Design review of a nanobody against a PaaI family thioesterase

The target was a PaaI family thioesterase from Halobacteriales. Its site was a face of strands mixing charged and small side chains, bordered by loops.

Target sequence: MTDANHEFLASHDHLRDLGIELEAQDEGRVRATLAHRDRLTNPGTDSIQGGVVATLLDHAAGAALRTTLEDPLSTPHASTDLNVSYLRPADDDLTAEATVLRVGGSMGVVRVAVTAGKGADERVVAEGRVTLHISRG

Starting nanobody: QVQLQESGGGLVQAGGSLRLSCTTSGFTGIILIISWFRQAPGEEREFVGRILLTVFSTRYADSVKGRFTISRDNAKNTFYLQMNSLKTEDTAVYYCAAVAPDNDGYYWGQGTQVTVSS

Modelled complex:
């Protein structure tokens, strides 16, 4: 079914311009992707710029939270804390996997891992935790 | 010091099920990924599936998707590969492997033989 996360992505040009896509979602869990492209890398490297990795990570966190909300497009929510640890160069296609750790009345906490590559070449390139405020009226 | 030990391999008829275990020891920090690979005689080592431990997320190769499941024993340093609806082409030595933050490559187990007879 068409849902809040697809509508959110459709209404945010900058996320689509980066190439962020929603690959899968379940309650409290999402997987988002970002294809490696030279224009996204630090000059002279194959590594995707850290700010782009953080954008993907934050997007995946927000998307995971939205799967737990009854009416997410009508329920204001925003990241209030974004913590990212960069572990390895982001030199391949990226996948962000987000899992909601807690959803309360006014806040949510989401854990995200960002991997590069797949199969035998898969590496964790970043991990993070996002805290979001939720305005339930 | 770091060790991974697979067990649970054996002979099984096609259509049957088998559960492999991977016991880890000697890691000084958190394990980020536990993966299963397999290698048939004369072939390259092939990815089977993995669990991403910080977010407890699994992914599988297309050839095993829907038939194999990775899980963890929360009380022990043990990971499982449940293999259902086995086919003769699943015959291989199965390896578990681990990724941790302070290592650029995999830590590998020794392998356990799985043989699926027709």

All structures and binding outcomes here were computed, not measured in an experiment. Numbering runs sequentially along each chain and follows no antibody scheme.

At the start, the binder's CDR2 lay across the strands, where Arg50 formed salt bridges with target Glu97 and Glu122. CDR1 rested on target Val124, framework residues Phe37 and Phe47 covered target Ala120 and Gly119, and CDR3 met target Arg88.

The first mutant, Thr54 to Lys with Val55 to His in CDR2, lost much of its predicted affinity. Thr54 had grazed target Arg111, Ala113 and Glu127, while Val55 had nestled against target Arg111, Val112 and Ala113. The mutant could not be placed reliably. Crowding or charge repulsion near target Arg111 was plausible, but neither mutation could be singled out.

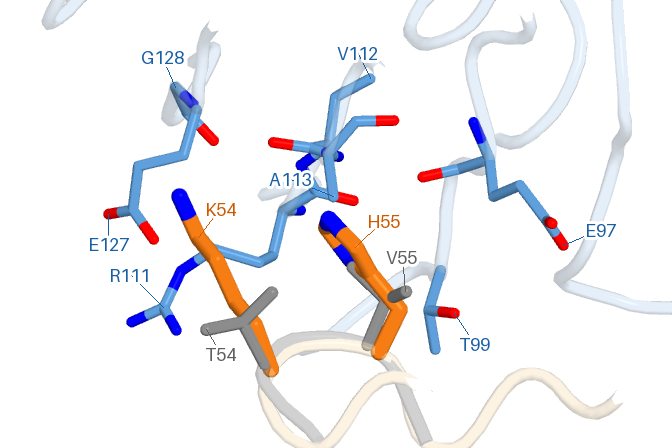
Thr54 to Lys and Val55 to His, overlaid on the earlier pose near target Arg111 and Glu127, with old side chains gray, new ones orange and target residues blue. These views use one predicted model apiece and draw its polar contacts as dashes; the text goes by what most predictions agree on, which may be fewer bonds.

Pro101 to Ser in CDR3 brought no real predicted change from the working design, which stayed as it was. Both residues hydrogen-bonded to target Arg88 through the backbone, which probably made the side chain secondary. New contacts from binder Ile33 to target Glu122 and from binder Ala100 to target Arg88 brought no evident benefit.

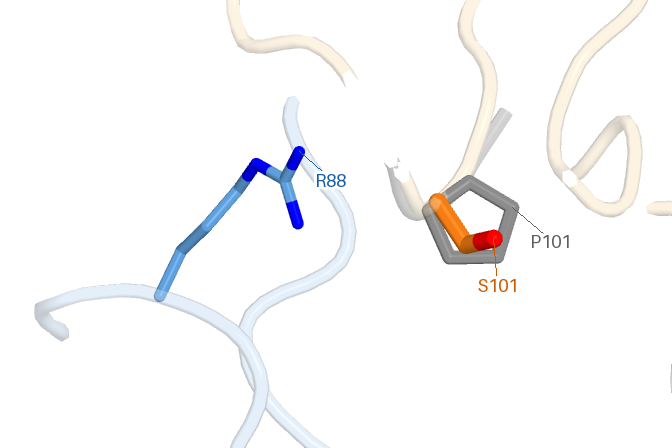
Pro101 to Ser beside target Arg88.

Thr54 to Ser with Pro101 to Thr left the modelled hold tighter, and both were carried forward. Ser54 hydrogen-bonded to target Glu127, which threonine had only brushed; losing the methyl group may have let the hydroxyl turn toward the carboxylate. Thr101 gave up the backbone bond to target Arg88. The contacts pointed to Ser54, although it was not tested alone.

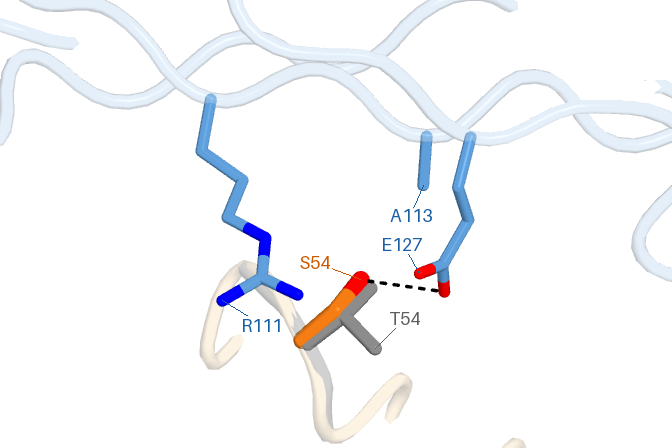
Thr54 to Ser among target Arg111, Ala113 and Glu127.

The Arg50 to Asn mutant was dropped, as it was predicted to bind far worse. Arginine had bridged target Glu97 and Glu122, and without it no dependable pose emerged. A short, neutral amide presumably could neither span those carboxylates nor offset their charge.

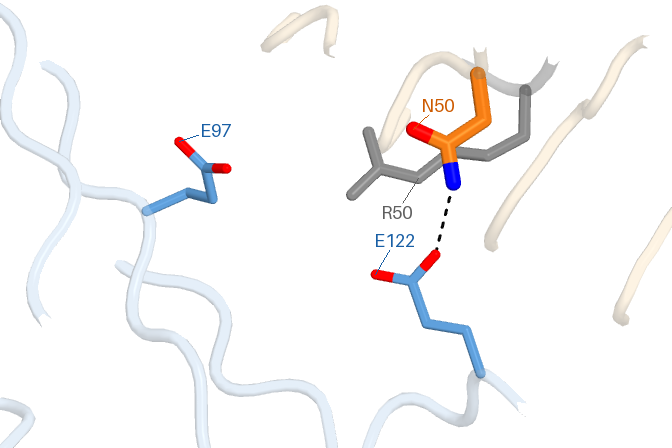
Arg50 to Asn with target Glu97 and Glu122.

The Asp104 to Trp mutant lost predicted affinity and was set aside. In CDR3, a salt bridge to target Arg88 gave way to an indole lying against target Arg88, Pro89 and Arg123. The broader contact apparently did not repay the lost charge pairing.

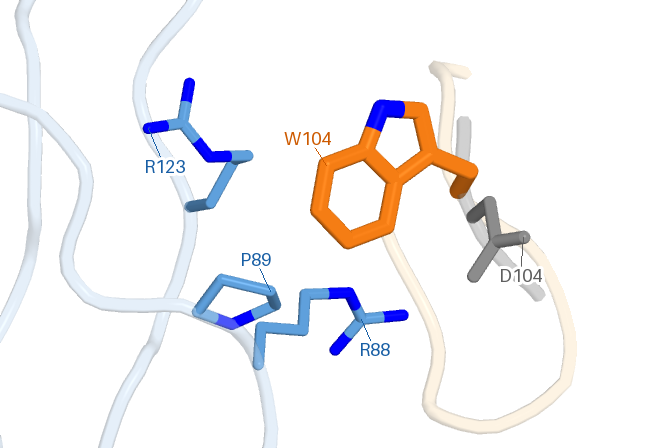
Asp104 to Trp near target Arg88, Pro89 and Arg123.

Leu32 to Tyr with Ile33 to Tyr was a large predicted regression from the working design. Both CDR1 residues had pressed on target Val124, with Ile33 also reaching target Glu122, and the mutant found no convincing fit. Two phenol rings were probably too much for a patch that accommodated aliphatic side chains.

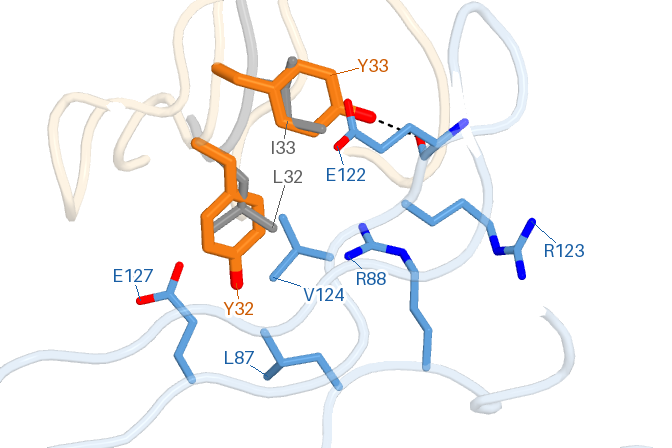
Leu32 to Tyr and Ile33 to Tyr around target Glu122 and Val124.

Val99 to Leu in CDR3 tightened the computed hold and joined the working design. Valine had made no lasting contact with the target, whereas the longer leucine just reached target Glu122. So light a touch did not explain the gain well.

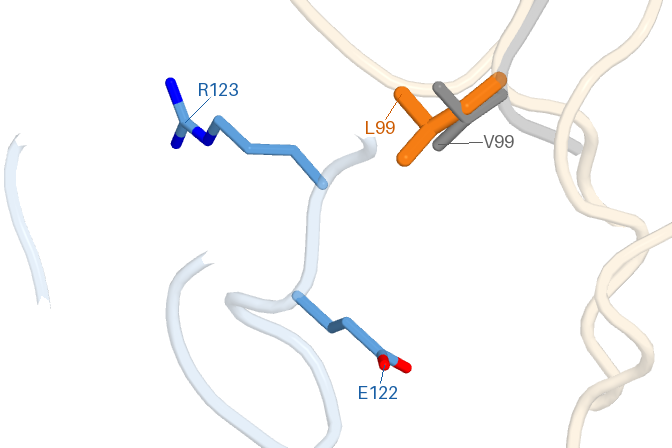
Val99 to Leu near target Glu122 and Arg123.

The mutant combining Val55 to Ser and Asp104 to Tyr was discarded, with far worse predicted binding. Val55 had packed against target Arg111 to Ala113 and made backbone hydrogen bonds to target Arg29 and Thr99, while Asp104 now only skimmed target Arg88. No reliable complex resulted. Serine may have been too small to replace the valine's packing.

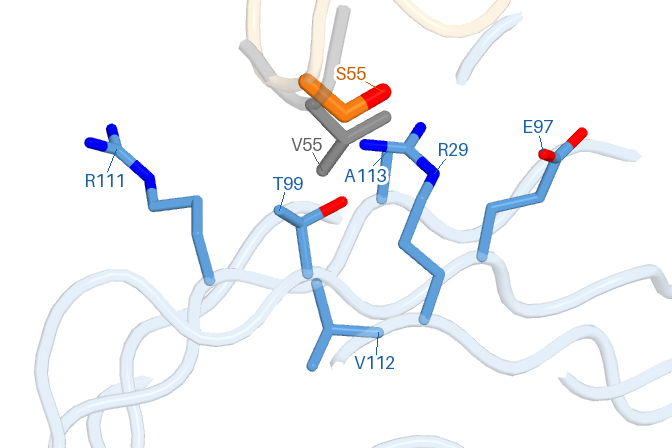
Val55 to Ser, overlaid on the earlier pose near target Arg29, Thr99 and Arg111.

With Asp104 to Tyr alone, the binder lost predicted affinity, so aspartate stayed. The ring lay against target Arg88 more fully than aspartate had, yet as with tryptophan, losing the negative charge seemed to matter more. The loss was milder than in the preceding pair, which implicated Ser55 in that steeper fall.

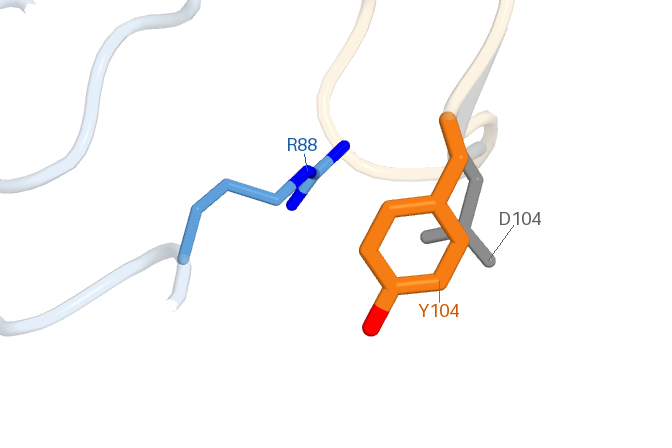
Asp104 to Tyr beside target Arg88.

Arg50 to Asn with Ser54 to Tyr was a severe regression in the predictions. It removed the side chains that had paired with target Glu97 and Glu122 and hydrogen-bonded to target Glu127, and its placement was uncertain. Asn50 had been very costly alone, so this said little about Tyr54.

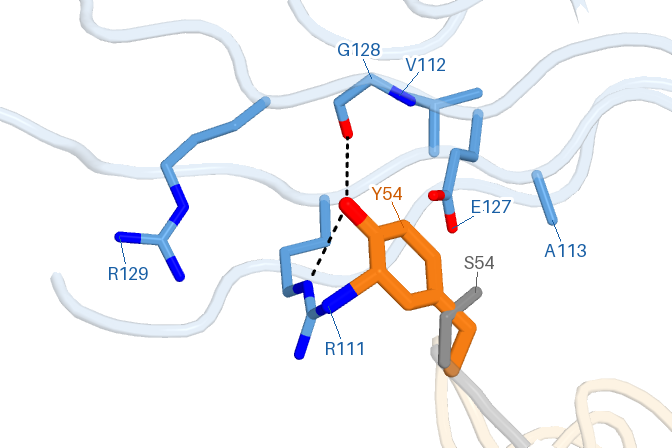
Ser54 to Tyr among target Arg111, Glu127 and Arg129.

Val55 to Phe left the modelled hold far looser, with no well-defined pose. Valine had fitted against target Arg111, Val112 and Ala113. Since phenylalanine is also hydrophobic, the likely problem was the size and rigidity of its ring.

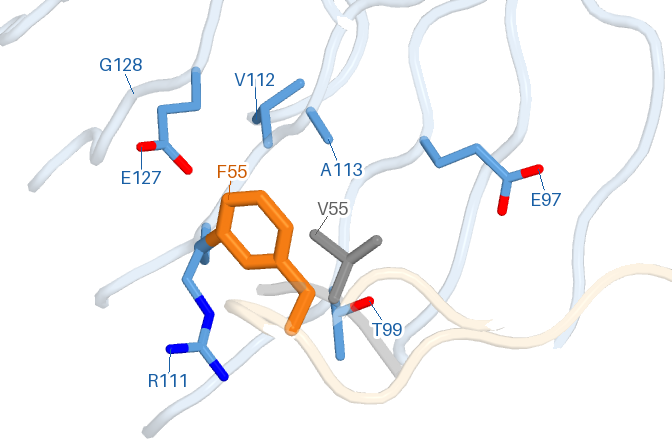
Val55 to Phe near target Thr99, Arg111 and Ala113.

Ile33 to Val with Tyr106 to Trp was rejected for weaker predicted binding. The shorter Val33 kept only a faint touch on target Val124. In CDR3, Trp106 hydrogen-bonded to the backbone of target Ala120, which tyrosine had merely grazed. Lost packing may have outweighed the new bond, though the effects were not separated.

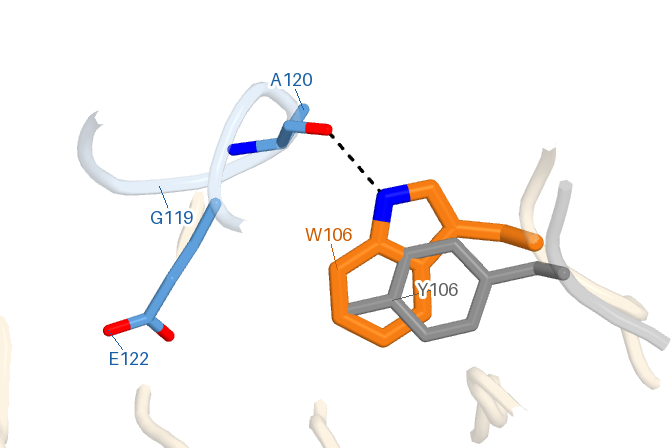
Tyr106 to Trp beside target Gly119, Ala120 and Glu122.

The mutant pairing Val55 to Gln with Phe56 to Ser gained predicted affinity and became the working design. Gln55 kept the backbone bond to target Arg29, lay against target Glu97, and hydrogen-bonded to target Thr99 and the backbones of target Glu97 and Arg111. A slender, flexible amide could apparently reach polar groups along these strands without crowding them. Ser56 lost the backbone bond that Phe56 had made to target Arg29, while binder Ile33 picked up contact with target Glu122. Gln55 looked the likelier contributor, but the gain belonged to the pair.

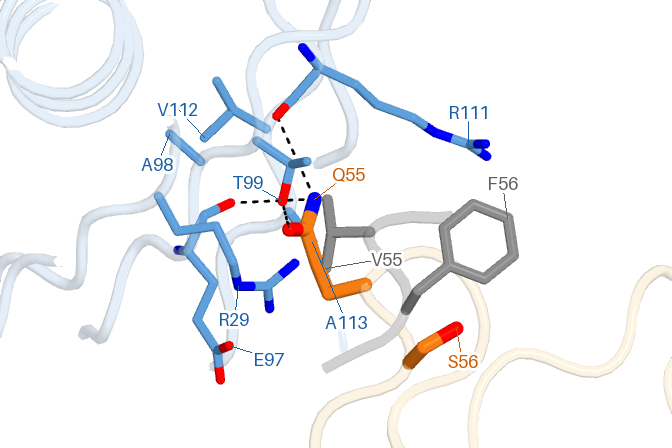
Val55 to Gln and Phe56 to Ser with target Arg29, Glu97, Thr99 and Arg111.

Leu52 to Phe with Tyr106 to Lys was computed to be a major step back from the working design. Leu52 in CDR2 had sat on target Thr115, and Tyr106 had lightly touched target Gly119 and Ala120. The mutant had no trustworthy pose. Crowding at position 52 was one possible cause, and the loss of the ring at 106 another.

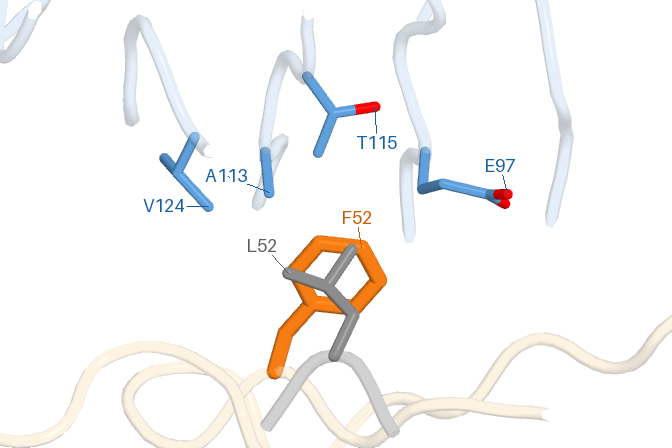
Leu52 to Phe among target Glu97, Ala113, Thr115 and Val124.

Ser54 to Tyr with Thr101 to Trp greatly loosened the predicted hold and left the binding geometry unresolved. Serine had bonded to target Glu127, and threonine had just reached target Arg88. Tyrosine probably carried its hydroxyl too far out to keep that bond, although the bulky tryptophan could also have been responsible.

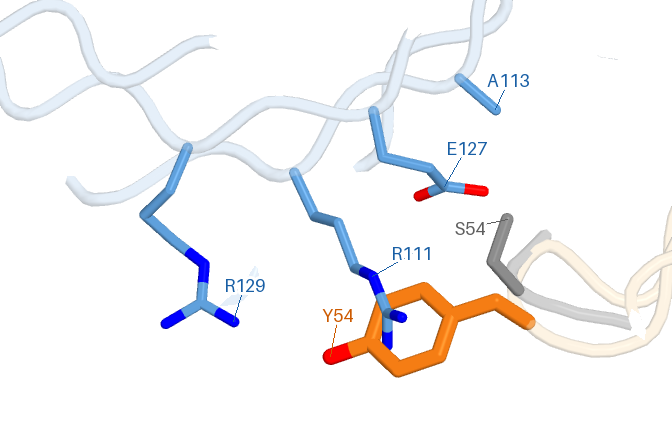
Ser54 to Tyr, overlaid on the earlier pose near target Arg111, Glu127 and Arg129.

The Leu52 to Tyr mutant was dropped, being expected to bind far worse. Its ring settled on target Glu97 and Ala113 instead of Thr115. Binder Phe47 lost target Gly119 and Ala120, and binder Ile33 lost target Glu122. New packing by binder Phe37 on target Gly119, and by binder Gln55 on target Thr99 and Arg111, did not compensate. The larger side chain seemed to have shifted the whole binder.

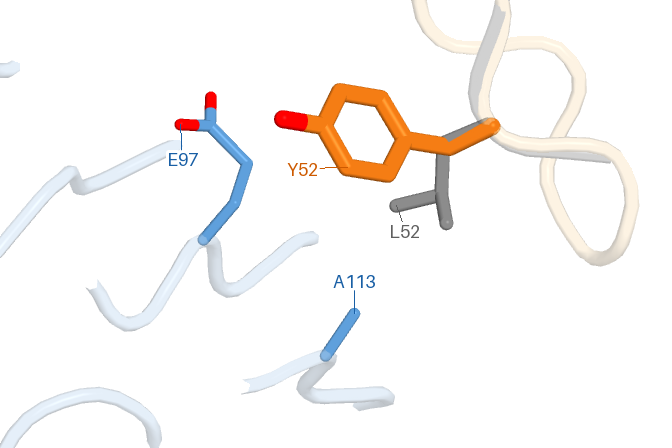
Leu52 to Tyr near target Glu97 and Ala113, with the old binder overlaid on the new pose.

The mutant carrying Gln55 to Val and Tyr106 to Asp lost a great deal of predicted affinity and could not be positioned with confidence. It gave up glutamine's side-chain hydrogen bonds and tyrosine's light contact with target Gly119 and Ala120. Valine had been tolerated earlier, though beside Phe56, so the new acid may have added to the damage, perhaps by repelling target Glu122.

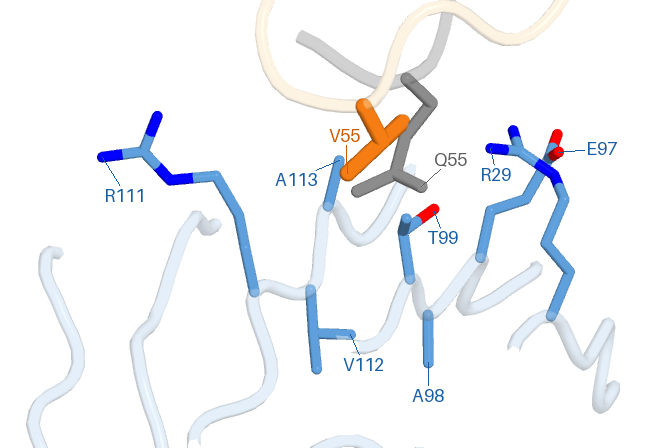
Gln55 to Val with target Arg29, Glu97, Thr99 and Arg111.

The best design overall carried Thr54 to Ser, Val55 to Gln, Phe56 to Ser, Val99 to Leu and Pro101 to Thr. It was predicted to bind far better than the start, with moderate confidence in its modelled interface.

Final sequence: QVQLQESGGGLVQAGGSLRLSCTTSGFTGIILIISWFRQAPGEEREFVGRILLSQSSTRYADSVKGRFTISRDNAKNTFYLQMNSLKTEDTAVYYCAALATDNDGYYWGQGTQVTVSS

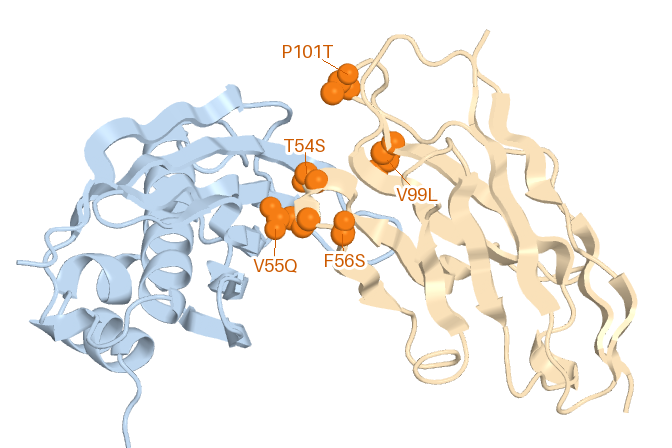
The final complex, with the target pale blue, the binder pale orange and side chains that differ from the start as orange spheres.

The predictions favored an interface carried by CDR2: Arg50 pairing with target Glu97 and Glu122, an aliphatic Leu52 on target Thr115, a small hydroxyl at 54 for target Glu127, and glutamine at 55, alongside Ser56, bonding along the strands. Around that core they favored aliphatic residues at 32 and 33 on target Val124, leucine at 99, and an acid at 104 facing target Arg88. Binder Phe37 and Phe47 covered the loop at target Ala120 but were never varied. The models argued against removing the charge at 50 and against aromatic rings at 52, 55 and 104. Rings at 32, 33 and 54 also looked unfavorable, though that evidence came only from paired mutations.